# Reading mutations in a minibinder against a short-chain dehydrogenase

The target is a short-chain dehydrogenase: MDRYMPLTGIDLIPASLLIDTQAPLDVLQATADYRIRTVTQVLENIAFRADIESDTVVLADFAKLLAIPLRDGCDLMDVIGRRLRAQAAK

The starting binder is: SPRLRRRIDKIVADAEEGKISANEGMRRIIKLVLMGLRKHLLKLMLFKNLNENGDDEEEEEAVEAIS

The two are predicted to dock like this:
């Protein structure tokens, strides 16, 4: 596994934001947790509102605002999983 | 995940066909996404507990959960 992995949240070339795959596992876990937890909290607040009305443009922008941190969280979990599997194989 | 994507595609198709409103489609998609996010947070919390405790038995479970 390369030391630096690009974040996949925006499909642009070249990627300027990278995960240090050799960072401590507790740092990778905390970073992933923060990104996923904050988005979860926002969605929970929205899901409990009874009168949600939105137009298509507002929804598309909101989806982009959420997708970037979620993609970051998933990329970080992928790094953690690859390192744990590599450790178990030894 | 492919299963989540198929469920979302069906909700979108139902909304495009007029079987459900766009707002109801969005609510259903949000609920599906929340289920997935809560599973990811559970995996991360299980991994955090293993790192802090050092239990080998729990380490194997975290590897399976993260896979």
């Amino acid at each position: 596994m390369d030391r630096y992995m690009p974040l996949t949240g925006i499909d642009l070339i070249p990627a300027s934001l990278l995960i240090d795959t050799q960072a401590p596992l507790d740092v990778l876990q905390a970073t992933a947790d923060y990104r996923i937890r904050t988005v979860t909290q926002v969605l929970e607040n929205i899901a409990f509102r009874a009168d949600i009305e939105s137009d298509t443009v507002v929804l598309a922008d909101f989806a982009k605002l959420l997708a970037i941190p979620l993609r970051d969280g998933c990329d970080l979990m992928d790094v953690i999983g690859r390192r744990l599997r590599a450790q178990a194989a030894k | 995940s492919p299963r989540l994507r198929r469920r979302i595609d069906k909700i979108v198709a139902d909304a495009e066909e007029g079987k459900i409103s766009a707002n109801e489609g969005m609510r259903r998609i949000i609920k599906l996404v929340l289920m997935g996010l809560r599973k990811h947070l559970l995996k991360l919390m299980l991994f955090k507990n293993l790192n802090e405790n050092g239990d080998d038995e729990e380490e194997e479970e975290a590897v399976e959960a993260i896979s």

Every structure and outcome here reflects a computed picture of the interface, and none comes from a laboratory measurement.

## H40M

Problem: What happens when methionine replaces the binder's His40, in helix 2?

Solution: H40M is predicted to stabilize the complex and enters the parent sequence, the running best on which each candidate is built. Histidine touches only target Met77, while methionine also reaches Ile36 and Cys74. A flexible, nonpolar chain probably suits this greasy patch better.

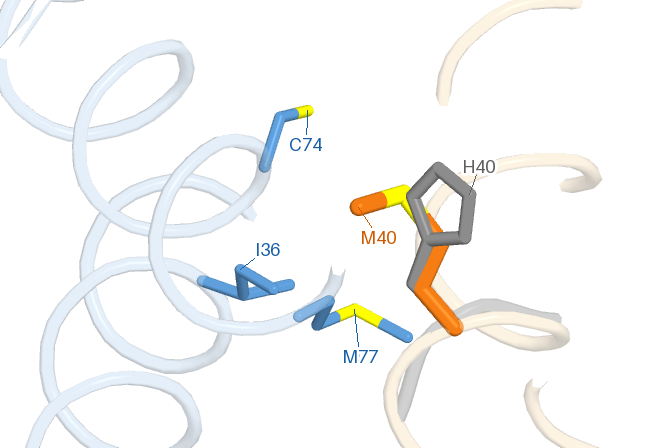
H40M beside target Ile36, Cys74 and Met77, with the old side chain gray, the new one orange and target residues blue. Each close-up shows one of several predicted models, with close polar atoms joined by dashes; only those that persist from model to model count as bonds in the text.

## N23S, L37S, M40R and S67N

Problem: How do N23S, L37S and M40R in helix 2 fare together with S67N at the binder's end?

Solution: Predicted affinity falls sharply, so the parent sequence stays. No reliable pose emerges. Arginine brings charge to the hydrophobic patch that binder Met40 occupies, a plausible cause, though the mutations are not tested separately.

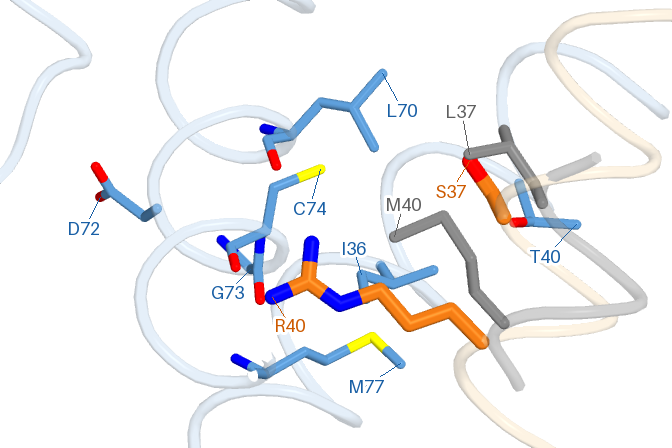
L37S and M40R laid onto the parent's pose, near target Ile36, Thr40, Leu70 and Met77.

## R38H

Problem: Can histidine stand in for the binder's Arg38, in helix 2?

Solution: R38H leaves predicted affinity about level and is not kept. A salt bridge to target Glu44 gives way to a hydrogen bond, suggesting that either polar partner serves.

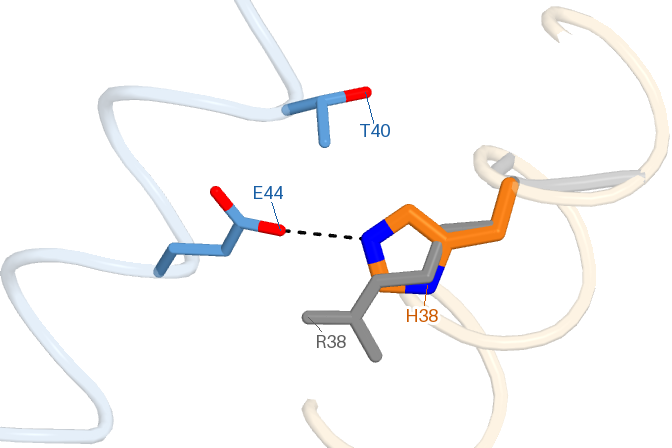
R38H with target Thr40 and Glu44.

## I30T

Problem: What follows when the binder's Ile30, in helix 2, becomes the smaller, more polar threonine?

Solution: I30T is predicted to destabilize the complex and is dropped. Threonine still meets target Leu43 and adds Ala47, but the pose shifts. Binder Val12 gains target Leu59, while binder Leu44 loses its backbone hydrogen bond to target Gln29. A hydroxyl may fit poorly among the nonpolar neighbours of position 30.

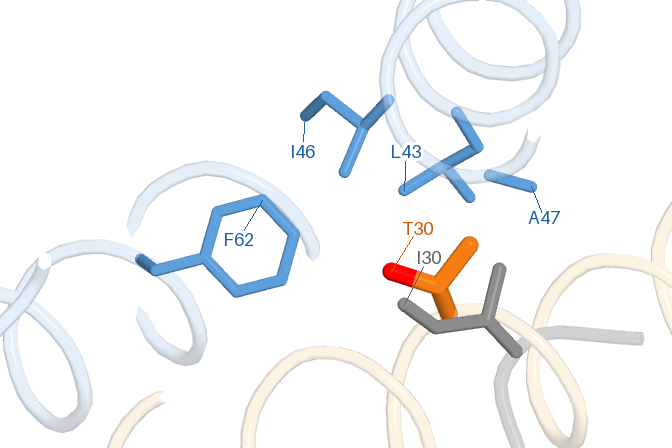
I30T among target Leu43, Ile46, Ala47 and Phe62.

## R5F

Problem: What does phenylalanine do in place of the binder's Arg5, in helix 1?

Solution: With R5F, predicted affinity rises greatly, and this candidate becomes the parent sequence. Arginine has no lasting partner, whereas the ring lies against target Ala67, Leu70, Arg71 and Cys74, probably burying nonpolar surface. Elsewhere, binder Ala22 gains a backbone hydrogen bond to target Ser54, while binder Leu44 loses its own to target Gln29.

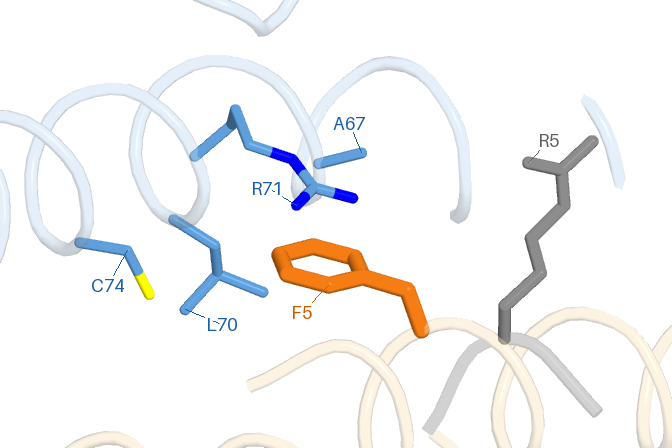
R5F with target Ala67, Leu70, Arg71 and Cys74, the old binder laid onto the new pose.

## E59V

Problem: Does exchanging the binder's Glu59, in helix 3, for valine matter?

Solution: E59V makes little difference to predicted stability and is set aside. Valine rests on target Leu84 and Ala88, which glutamate only grazes, and binder Glu64 gains a salt bridge to target Arg85. These added contacts do not explain the flat result.

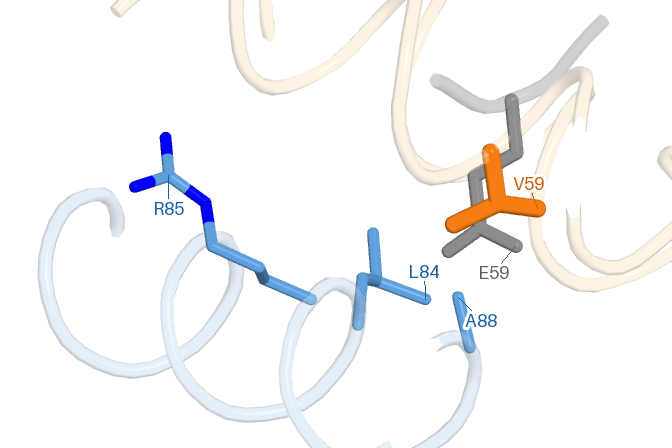
E59V beside target Leu84, Arg85 and Ala88.

## D56E

Problem: What if the binder's loop residue Asp56 lengthens to glutamate?

Solution: Predicted affinity holds steady with D56E, and the parent sequence stays. Aspartate just brushes target Ala88, and glutamate finds no regular partner, so the same charge remains at the margin of the interface.

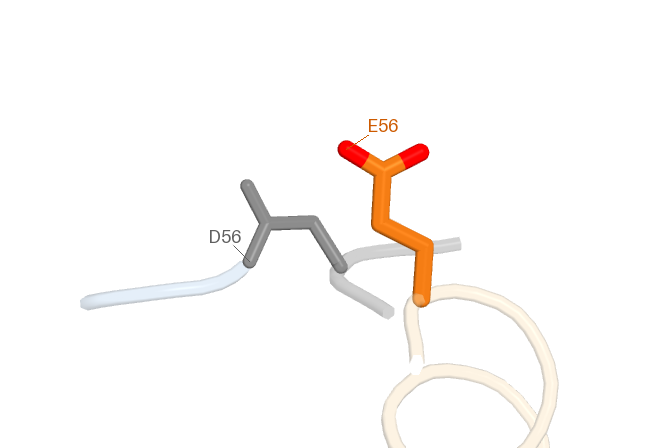
D56E, the old binder laid onto the new pose, with no target residue near enough to draw.

## F5I, G25A, D56S and V63A

Problem: What comes of combining F5I in helix 1, G25A in helix 2, D56S in the loop and V63A in helix 3?

Solution: The set is predicted to destabilize the complex severely and is discarded. The pose moves, and binder Ile5 holds none of the ring's contacts. Binder Ala25 and Ser56 have no steady partners, while position 63 trades target Arg85 for Leu84. Given R5F, losing the ring is the likeliest cause, though it is not isolated here.

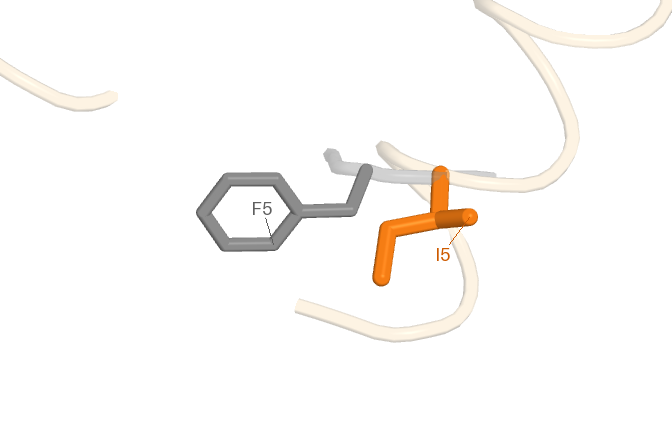
F5I, the old binder laid onto the new pose, with no target residue within drawing distance.

## I8L, A15F, I30Y and M40Y

Problem: How does the complex respond to I8L and A15F in helix 1, with I30Y and M40Y in helix 2?

Solution: Predicted affinity falls steeply, and none is kept. The binder cannot be placed with confidence. In the parent, Ile30 nestles among target Leu43, Ile46, Ala47 and Phe62, where tyrosine may be too bulky, but the other mutations could also contribute.

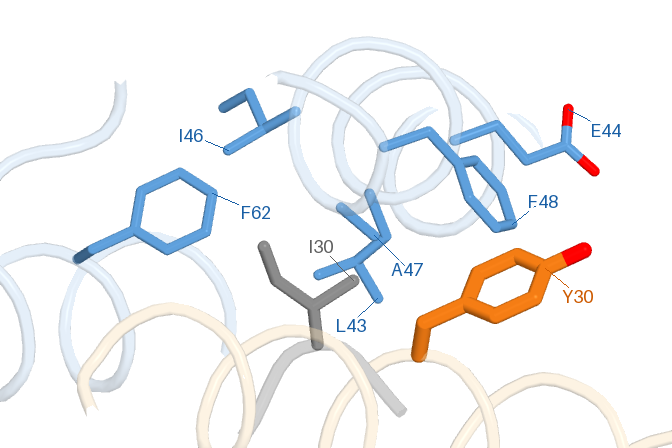
I30Y among target Leu43, Ile46, Ala47 and Phe62.

## A22Y, M26W, L34D and K48H

Problem: What do A22Y, M26W, L34D and K48H, all in helix 2, do together?

Solution: They are predicted to destabilize the complex greatly, leaving the parent sequence in place. No dependable pose is found. Larger rings may crowd target Thr56, Leu59 and Phe62, and binder Asp34 would bring negative charge beside target Glu44, where leucine packs in the parent. These possibilities cannot be separated.

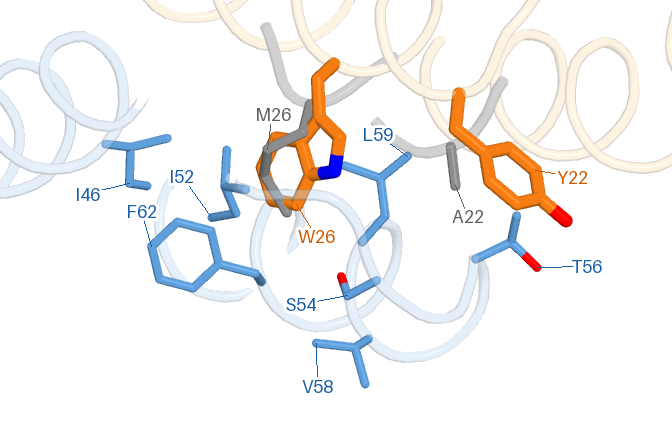
M26W and A22Y near target Ser54, Thr56, Leu59 and Phe62.

## I29L

Problem: Does it matter if the binder's Ile29, in helix 2, becomes its isomer leucine?

Solution: I29L raises predicted affinity and joins the parent sequence. Leucine keeps target Leu59 and Phe62 and extends to Ala63 and Leu66. Branching farther from the backbone probably matches this hydrophobic surface better, and leucine generally favors helices.

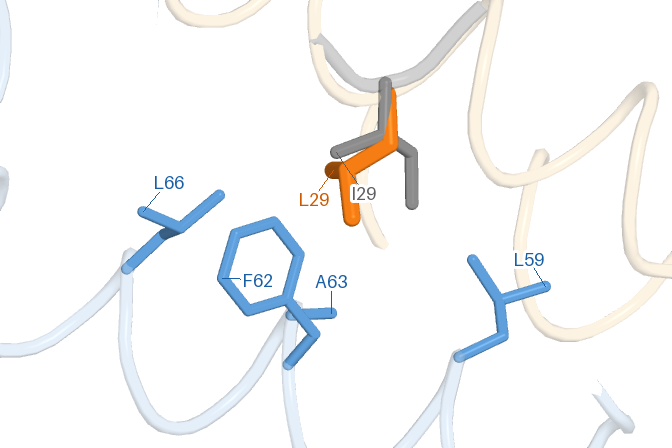
I29L against target Leu59, Phe62, Ala63 and Leu66.

## N23V, M40Y, D56W and V63T

Problem: Where do N23V and M40Y in helix 2, D56W in the loop and V63T in helix 3 lead?

Solution: Predicted affinity falls, and the candidate is dropped. Binder Val23 cannot make asparagine's hydrogen bonds to target Ser54, and binder Thr63 lets go of target Arg85. Binder Tyr40 retains most of methionine's contacts, and Trp56 reaches target Leu84. The lost hydrogen bonds may matter, but no single cause is established.

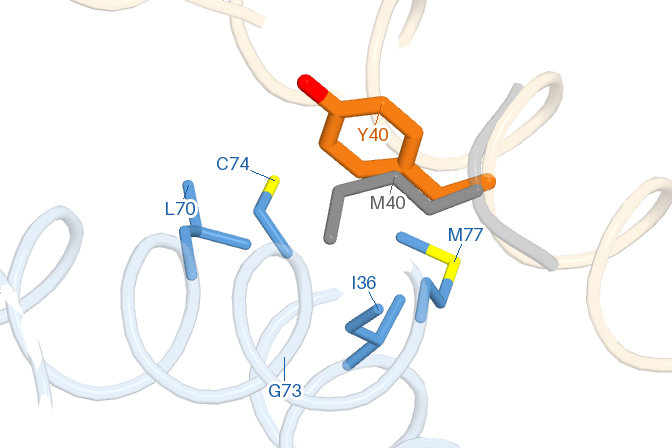
M40Y with target Ile36, Cys74 and Met77.

## D55V

Problem: What happens when valine replaces the binder's loop residue Asp55?

Solution: D55V leaves predicted stability essentially unchanged and is not adopted here. Unlike aspartate, valine settles against target Ala88, but binder Val63 loses target Arg85, perhaps offsetting the gain.

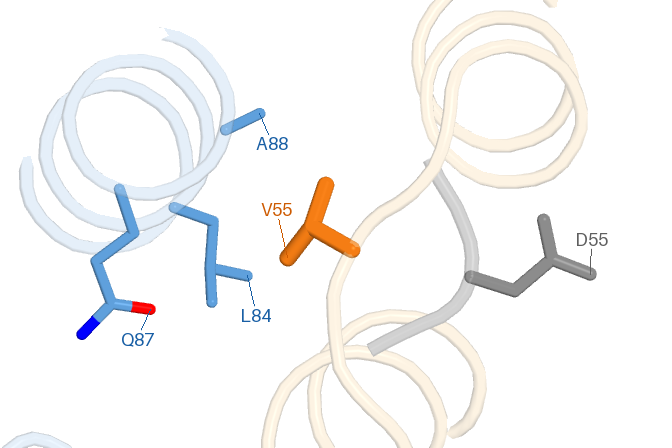
D55V near target Leu84, Gln87 and Ala88.

## N51Q

Problem: What does a longer amide do at the binder's Asn51, in helix 2?

Solution: Predicted affinity is much the same with N51Q, so the parent sequence stands. Both side chains lean on target Leu25, consistent with a conservative exchange.

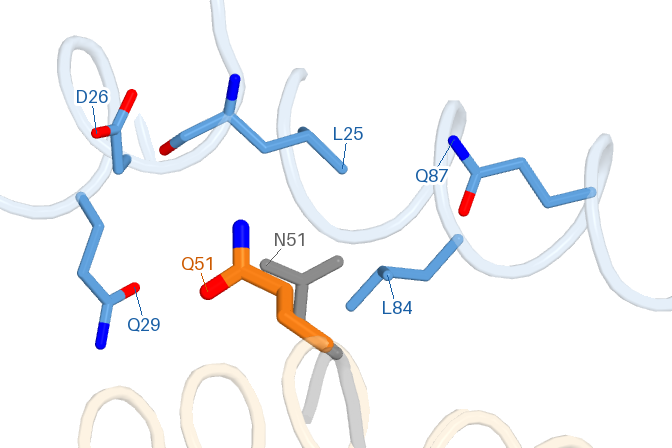
N51Q beside target Leu25, Asp26 and Gln29.

## G25I, L37I, M40Y and V63M

Problem: How do G25I, L37I and M40Y in helix 2 combine with V63M in helix 3?

Solution: They are predicted to destabilize the complex heavily and are left behind. With no trustworthy pose, the cause is uncertain. Binder Gly25 skims target Leu59 and may lack room for isoleucine, while Ile37 and Tyr40 could disturb the packing around target Ile36.

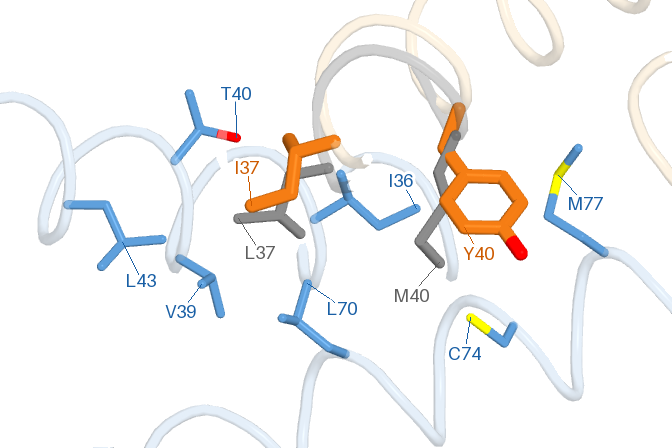
L37I and M40Y near target Ile36, Thr40, Leu70 and Met77.

## L37F

Problem: What if the binder's Leu37, in helix 2, becomes aromatic?

Solution: L37F is about neutral for predicted affinity and is not retained. The ring keeps target Ile36 and Leu70, gives up Val39 and Thr40, and picks up Cys74, apparently an even trade.

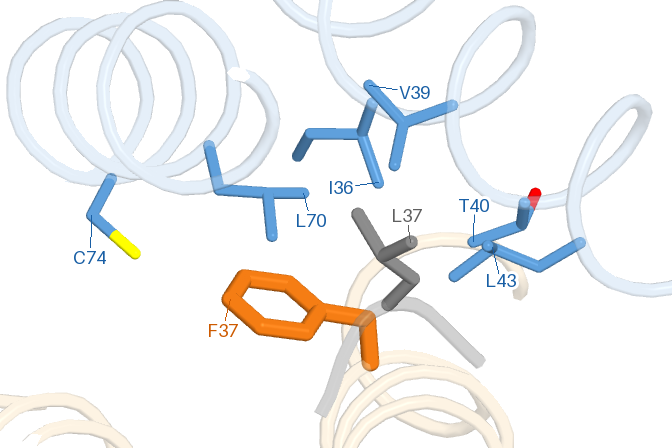
L37F among target Ile36, Val39, Thr40, Leu70 and Cys74.

## L37S, N51Q, D55V and E60L

Problem: What results from L37S and N51Q in helix 2, D55V in the loop and E60L in helix 3?

Solution: The combination is predicted to stabilize the complex and becomes the parent sequence. Binder Ser37 gives up target Ile36 and Val39 but hydrogen bonds to Thr40, and binder Gln51 adds a hydrogen bond to target Asp26. Where acidic residues had no steady partners, binder Val55 covers target Leu84 and Ala88, and binder Leu60 meets target Leu84 and Arg85. N51Q and D55V are each neutral alone, so the gain may come from L37S, E60L or the mutations acting jointly.

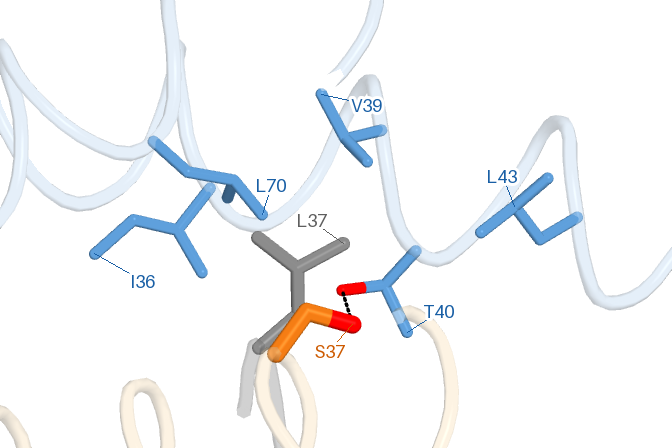
L37S with target Ile36, Val39, Thr40 and Leu70.

## What this target wants

The best candidate carries R5F, I29L, L37S, H40M, N51Q, D55V and E60L, with a confidently modelled interface and predicted affinity far above the start.

Its sequence is: SPRLFRRIDKIVADAEEGKISANEGMRRLIKLVLMGSRKMLLKLMLFKNLQENGVDEEELEAVEAIS

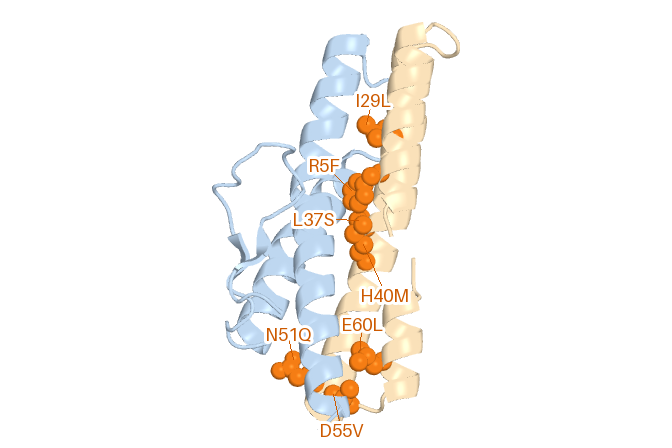
The whole final complex, target pale blue and binder pale orange, with side chains that differ from the start as orange spheres.

The predictions favor a largely hydrophobic face on binder helix 2, formed by Met26, Leu29, Ile30, Val33, Leu34, Met40, Leu41, Leu44 and Phe47, supported by an aromatic ring on helix 1. Single mutations most clearly support Phe5, then Leu29, Ile30 and flexible, nonpolar Met40.

Around this face, the favored design pairs binder Ala22 and Asn23 with target Ser54, binder Arg38 with target Glu44, and binder Glu64 with target Arg85. Nonpolar Val55 and Leu60 on the binder cover target Leu84, although extra contact in that region does not always help. Binder position 37 accepts leucine, phenylalanine or, in the final combination, serine.

The predictions disfavor threonine at binder position 30. More tentatively, since the evidence comes from combined mutations, they argue against charge at 34 or 40, tyrosine at 30 or 40, bulky residues at 22, 25 and 26, and giving up the hydrogen bonds of Asn23.